The target is the beta subunit of 3-ketoacyl-[acyl-carrier-protein] reductase, or possibly one domain of it, and the starting design is a 66-residue minibinder. All structures and binding outcomes described here come from computation, and none has been measured.

Target sequence: MDDLDNLFAVIQKDKGRLDIVVANAGISLLAPLGSITEEQFDNTFNINVKGVLFTAQKALPLLVDGGSIILMGSVSSVKGHPAASIYSASKASIRSFARCWSVDLKVRKIRVNTLSPGSVETTMLKSAANSGVVKPTFLNDLIGTVPMNRIASVDEISKAAVFLASDDSSYVTGIELFIDGGRGQI

Starting design: FRRGPDGRSIILVVYLSRDPFAAAMVREIENRQAEIRAERNRPEGLVVDLILADTATGEIREITIR

Here is the predicted structure of the unmutated complex.
Amino acid sequence: MDDLDNLFAVIQKDKGRLDIVVANAGISLLAPLGSITEEQFDNTFNINVKGVLFTAQKALPLLVDGGSIILMGSVSSVKGHPAASIYSASKASIRSFARCWSVDLKVRKIRVNTLSPGSVETTMLKSAANSGVVKPTFLNDLIGTVPMNRIASVDEISKAAVFLASDDSSYVTGIELFIDGGRGQI
Amino acid sequence: FRRGPDGRSIILVVYLSRDPFAAAMVREIENRQAEIRAERNRPEGLVVDLILADTATGEIREITIR
Repeated sequence: MDDLDNLFAVIQKDKGRLDIVVANAGISLLAPLGSITEEQFDNTFNINVKGVLFTAQKALPLLVDGGSIILMGSVSSVKGHPAASIYSASKASIRSFARCWSVDLKVRKIRVNTLSPGSVETTMLKSAANSGVVKPTFLNDLIGTVPMNRIASVDEISKAAVFLASDDSSYVTGIELFIDGGRGQI
Repeated sequence: FRRGPDGRSIILVVYLSRDPFAAAMVREIENRQAEIRAERNRPEGLVVDLILADTATGEIREITIR
């Protein structure tokens, strides 16, 4: 997109380099098989897949050797949910990106990892739970699928992102790190 | 964090509007910098330039964390 070109032009001018990139742009989609429109597919993939690809690729000229790329995935990359096939497929592509790009960028010593949250406490999640659109037991049902018996805070996700960004994770590349309370692991 | 030649680490976070993750990154980096200062094994502070880019609006913000 032209906004990405403007972003990297500004960074080139103002900083001349990047050390770490976090690609966190994404949208969700619920549409059951049989009701998926081309517009829903295009919009989801343009943001969740194409947007992530070009964020990483356009950053490469600025990204230093030894840098780190963090791609935001989801537990949906490995867990099926009703009506979530387009969103889940888009997030499954992200973990594949990390695997392939860790190899492509190995000469530059750039690490590439996916960070995959489960359910995270956000204003959006709380609003959905209280909306009357979902069952009254929605949050309890959701928590019941999580071995740790709670949803995560956004601060728990950011701590994992900082780990992958820092030299604390110097031998970690090409993985999908799940921060999901065990949800996707069983 | 990786220290560049000027003692800075430059982090780009690309997000879509209203994502609380951007604010959580700011808090976590601030916490990390406070811990590093408390350890006394760093003669100079590492400066983090955090660039926050909203792909929905095209808005770009920068926060410097010392």

The binder's first strand runs alongside a target strand, with I10, L12 and V14 making backbone hydrogen bonds to the target's D19, I20, V22, N24 and A25. On one side of this pairing, binder L12, I51, A53 and I60 cover the target helix bearing L7, F8, V10 and I11. On the other, the binder's helix rests P20, F21, A24, M25 and E28 against the target surface from V154 to V162. Salt bridges border the interface, including those from binder D49 and E62 to target K15.

The first variant, F1N/Y15F, scores far below the starting design. Binder F1 lies against the target's I20 and V162, whereas Y15 only grazes target N24 and A25. Polar asparagine is probably a poor substitute on that hydrophobic patch, but the variant cannot be placed reliably on the target, and either replacement could be responsible.

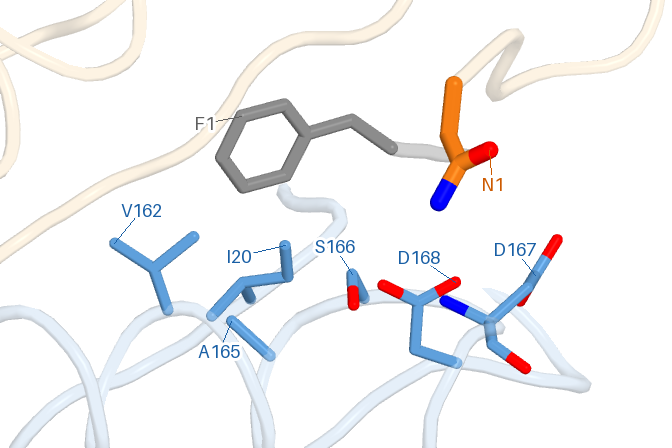
F1N, laid onto the earlier pose near target I20, V162 and A165, with the old side chain gray, the new one orange and target residues blue. The close-ups each come from a single predicted structure, whose polar contacts are dashed; a bond that most other predictions lack is treated as absent in the text.

L12W/E28D ranks lower than the starting design. Binder L12 nestles among target L7, F8, I11 and L18, while tryptophan loses those contacts and the backbone bonds to I20 and V22, suggesting that it is too bulky. In the binder's helix, the shorter D28 hydrogen-bonds to target S158 but sits near the like charge of target D155.

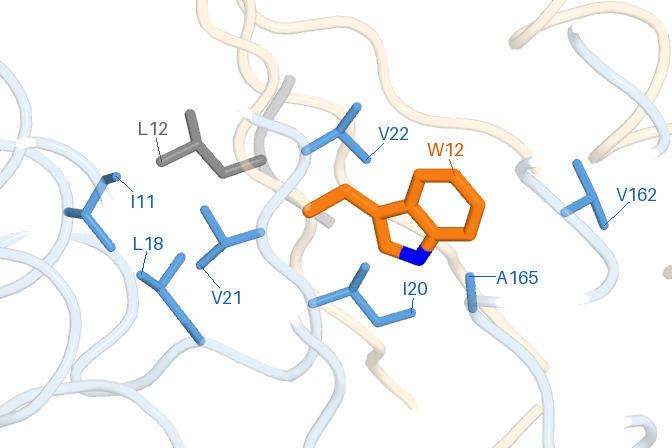
L12W with target I11, L18, I20 and V22.

I10V is predicted to be tolerated, with no clear gain, and is not kept. Valine gives up contact with target R17 but still touches K15 and L18. The backbone bonds to target D19 and I20 survive, as might be expected when one strand-favoring residue replaces another.

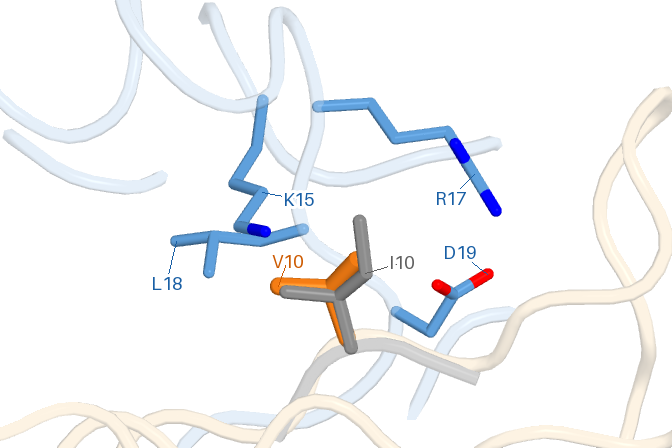
I10V with target K15, R17, L18 and D19.

T55I scores about level with the starting design. In this binder loop, threonine only brushes target D3 and A25, and the more hydrophobic isoleucine settles against A25. The added contact brings no evident benefit, so threonine stays.

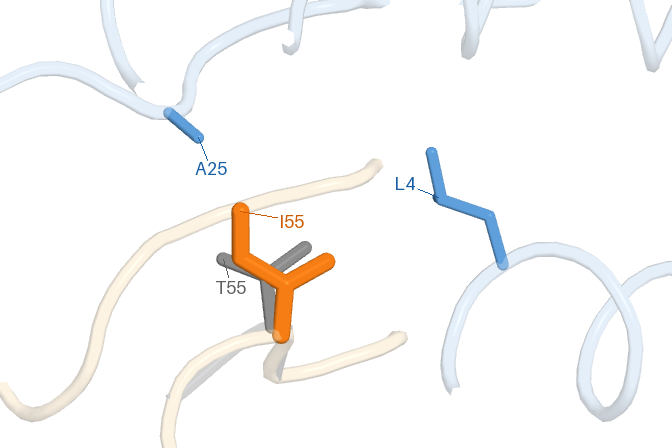
T55I with target L4 and A25.

R32N/A53I is expected to hurt badly, and no dependable binding arrangement emerges. Asparagine cannot reproduce the salt bridge from binder R32 to target D168, and isoleucine adds bulk where binder A53 already meets target L7. Lost attraction and crowding are both plausible causes.

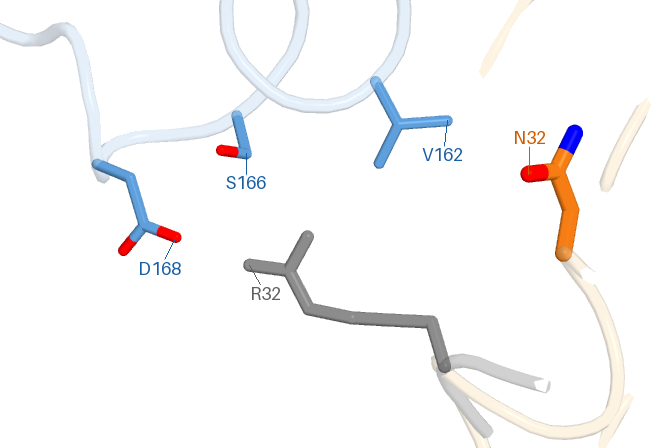
R32N, laid onto the earlier pose, with target V162, S166 and D168.

G4Q/I10H leaves the ranking essentially unchanged and is set aside. Binder G4 hardly reaches the target, while glutamine touches target R17 and hydrogen-bonds to D19. Histidine at binder position 10 keeps isoleucine's contacts and adds a hydrogen bond to target R17. This position appears to accept varied side chains provided its backbone stays paired.

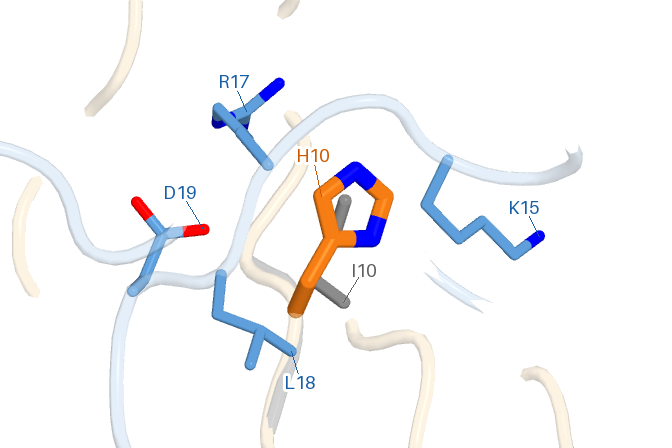
I10H with target K15, R17, L18 and D19.

V14A/Q33A is predicted to be advantageous and becomes the best design so far. Binder A14 loses valine's contact with target T55 but keeps the backbone bonds to V22, N24 and A25, and binder position 33 has no lasting target contact before or after. Elsewhere, binder F1 gains contact with target A165 and S166, and binder T55 with target A25. A smaller residue at 14 may let the strand settle, or alanine at 33 may favor the helix; the two are not tested apart.

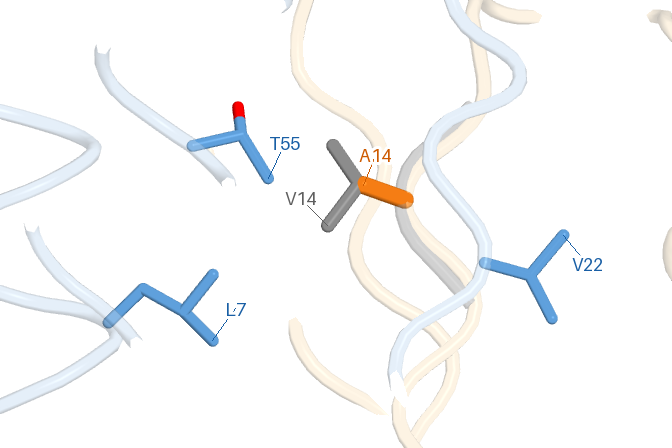
V14A with target L7, V22 and T55.

L12I/Y15W is far inferior by the score to the best design so far. Binder I12 keeps the strand pairing and trades target I11 for V21, while W15 is as marginal a contact as the tyrosine. The binder's helix also loosens, with F21 leaving target V22 and R27 losing its salt bridge to target D155. The modest changes at the replaced positions do not explain so large a drop.

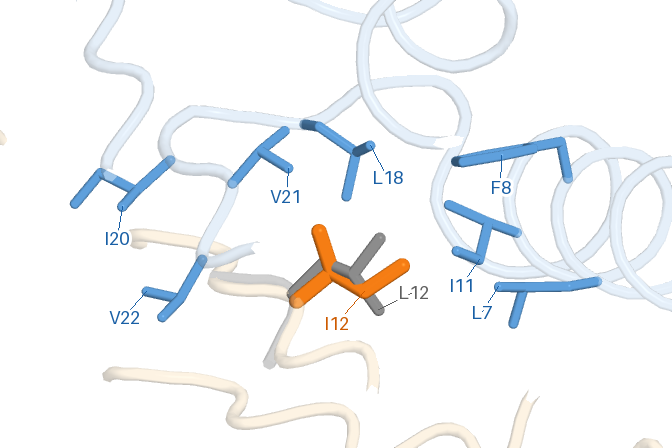
L12I with target L7, F8, I11, L18 and V21.

R8E/L12Y also ranks much lower, and its position on the target is uncertain. Binder R8 bonds to target R17 through the backbone, which glutamate could in principle also do, though its charge is opposite. Tyrosine brings a large ring and a hydroxyl into the hydrophobic site of binder L12, a likely but unproven source of trouble.

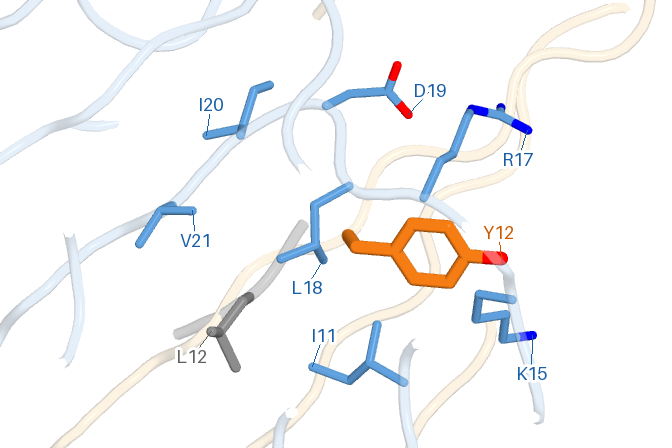
L12Y, laid onto the earlier pose, with target I11, L18, I20 and V21.

F1M scores above the best design so far and is carried forward with V14A/Q33A. Methionine holds on to target I20 and V162 while releasing A165 and S166. Meanwhile binder F21 gains contact with target M72, and binder E28 forms a salt bridge with target K159. A flexible hydrophobic side chain may cover the patch while giving the binder's helix more freedom to settle.

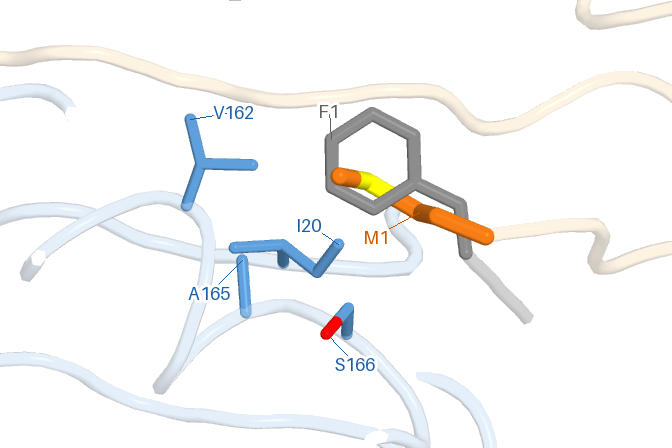
F1M with target I20, V162, A165 and S166.

L16N is predicted to be damaging and is not kept. Leucine in this binder loop rests on target A25, whereas asparagine lies against target I47. Binder D19 gains contact with target G26 and I27 but loses its hydrogen bond to N24. Binder A14 also loses its backbone bond to target A25, and binder L12 leaves target L7. These losses appear to outweigh the new loop contacts.

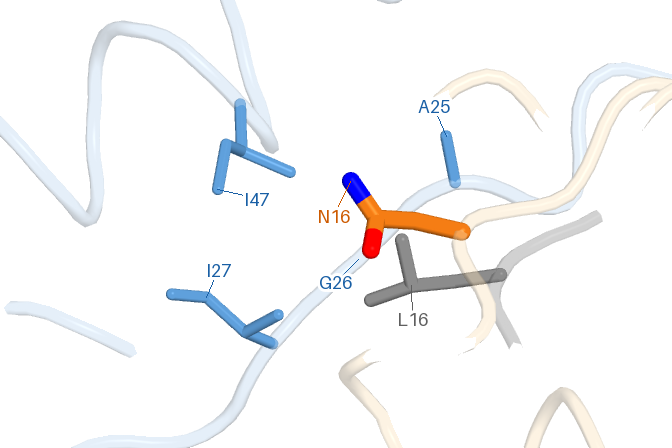
L16N with target A25, G26, I27 and I47.

L12W/G58H falls far below the best design so far in score. Binder H58 hydrogen-bonds to target D3, which glycine scarcely touches. However, W12 abandons the leucine's site for target I20, V162 and A165, and the binder shifts. Its I11 and V13 now pair with target I20 and V22, taking over from position 12. The strand seems to slip out of register to make room for the ring.

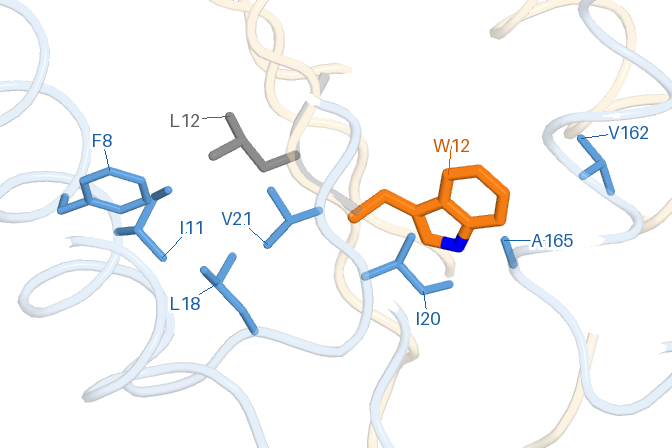
L12W with target I20, V162 and A165 among the surrounding residues.

L16N/E30M is expected to help greatly and becomes the best design so far. Binder N16 again trades target A25 for I47. In the binder's helix, E30 has no stable target contact, but M30 reaches the hydrophobic V22 of the target. The binder repositions: F21 now lies on target M124, E28 on T122 and V154, and R32 pairs with D155, while R2 gains a backbone bond to A165.

Since L16N alone scores lower, E30M makes the difference here, probably because methionine can be buried where a charged glutamate would be costly. Whether it needs N16 is untested, and both are carried forward.

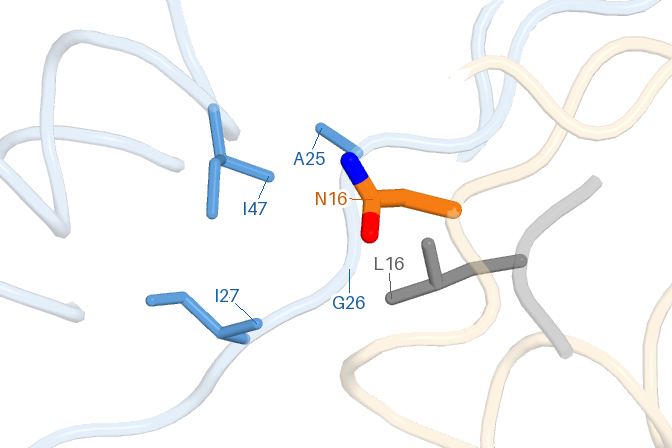
L16N with target A25, G26, I27 and I47.

R18E/M30K ranks lower than this new best. Binder R18 loses its contact with target I47 on becoming glutamate, and K30 fails to keep methionine's hold on target V22. The binder moves again and recovers some earlier contacts, such as its L12 with target L7. Neither charged residue tried at position 30 engages V22, which supports a hydrophobic preference, although R18E may share in the decline.

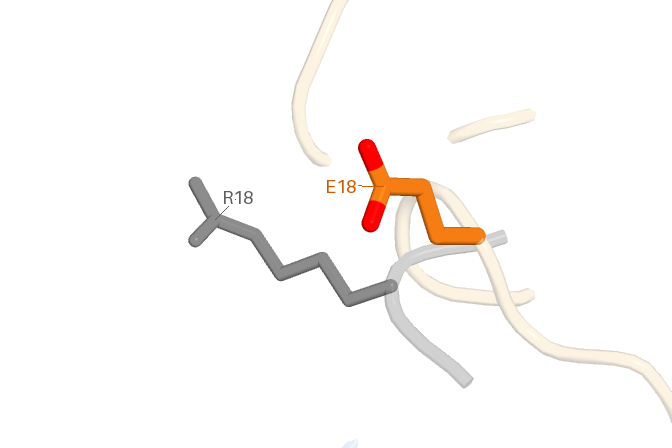
R18E, with the old binder laid onto the new pose and no target residue near enough to draw.

M1F/F21A is neither superior nor inferior by the score, and is not adopted. Binder F1 keeps methionine's contacts with target I20 and A165 and adds V162, while A21 largely lets go of target M124. Unless the two effects cancel, this arrangement depends little on the ring at 21 or on which of these hydrophobic residues occupies position 1.

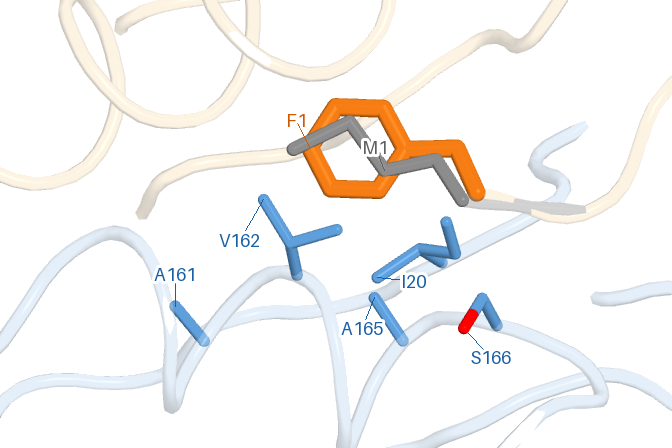
M1F with target I20, V162 and A165.

S9P is predicted to be severely damaging. Binder S9 makes only glancing contact with target D19 and I20, and proline only with D19. Nearby, however, the binder loses the backbone bond from its R2 to target A165, the salt bridge from its D6 to target R17, and the backbone bond from its R8 to that same arginine. Proline restricts the backbone and lacks an amide hydrogen, so it probably distorts the start of the strand.

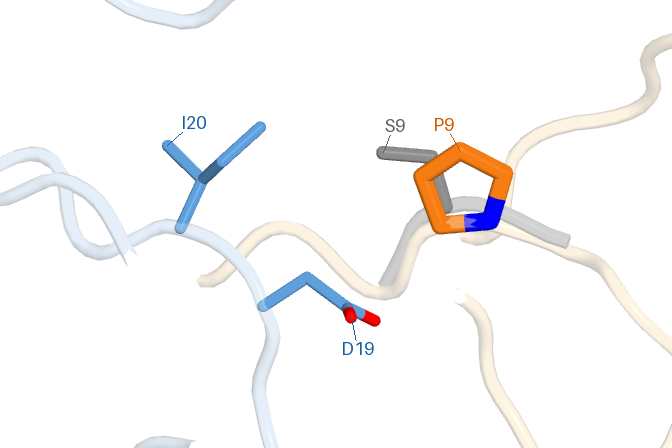
S9P with target D19 and I20.

A14K/E28I scores far below the best design so far. Binder K14 keeps its strand pairing and reaches target L4, L7 and T55, hydrogen-bonding to the last, but brings a charge into largely nonpolar surroundings. Binder I28 loses glutamate's hydrogen bonds to target T123 and lies against V154, D155 and S158. Either change could be costly, and the added contacts do not compensate.

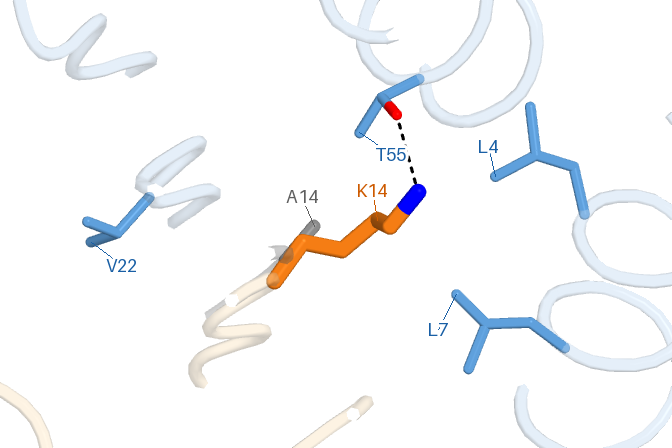
A14K with target L4, L7, V22 and T55.

F21L is predicted to be tolerated without improving the design, so phenylalanine stays. Leucine rests on target M124 just as the ring does, suggesting that this contact does not require an aromatic residue.

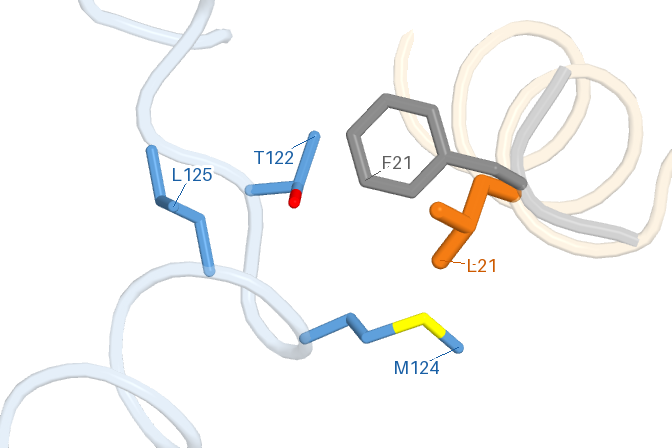
F21L with target T122, M124 and L125.

The best design overall carries F1M, V14A, L16N, E30M and Q33A. It ranks far above the starting design, and its interface is predicted with confidence.

Final design: MRRGPDGRSIILVAYNSRDPFAAAMVREIMNRAAEIRAERNRPEGLVVDLILADTATGEIREITIR

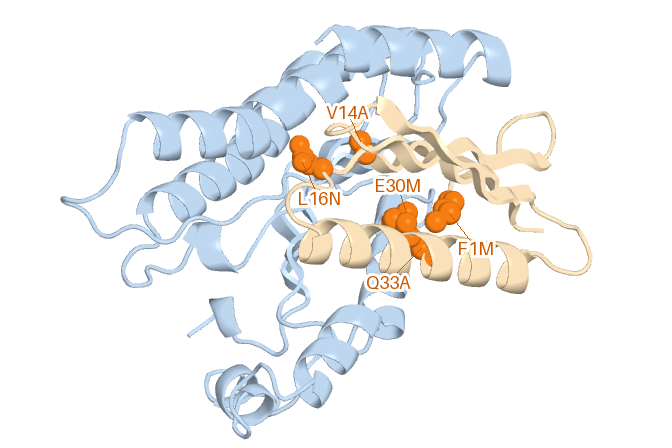
The final complex, with the target pale blue, the binder pale orange and the side chains that differ from the start as orange spheres.

The predictions favor a binder whose positions 10, 12 and 14 pair through the backbone with the target strand around D19 to N24. They favor leucine at 12, beside target F8, L18 and V21: every variant replacing it scores lower, though each carries a second change. Alanine suits position 14, while position 10 accepts isoleucine, valine or histidine.

Around that strand, the predictions favor methionine at binder position 30 against target V22, found here together with N16, and a hydrophobic residue at position 1 against target I20. The favored design also retains binder E28 for hydrogen bonds to target T123, R32 opposite target D155, a small A53 against target L7, and acidic residues facing target K15 and R17. Binder position 21 is permissive in this arrangement. The clearest things to avoid are proline at binder position 9, large rings at 12 and a charge at 30, with lysine at 14 also suspect. Extra contacts at the margins offer little predicted benefit, especially when they come at the expense of the strand pairing.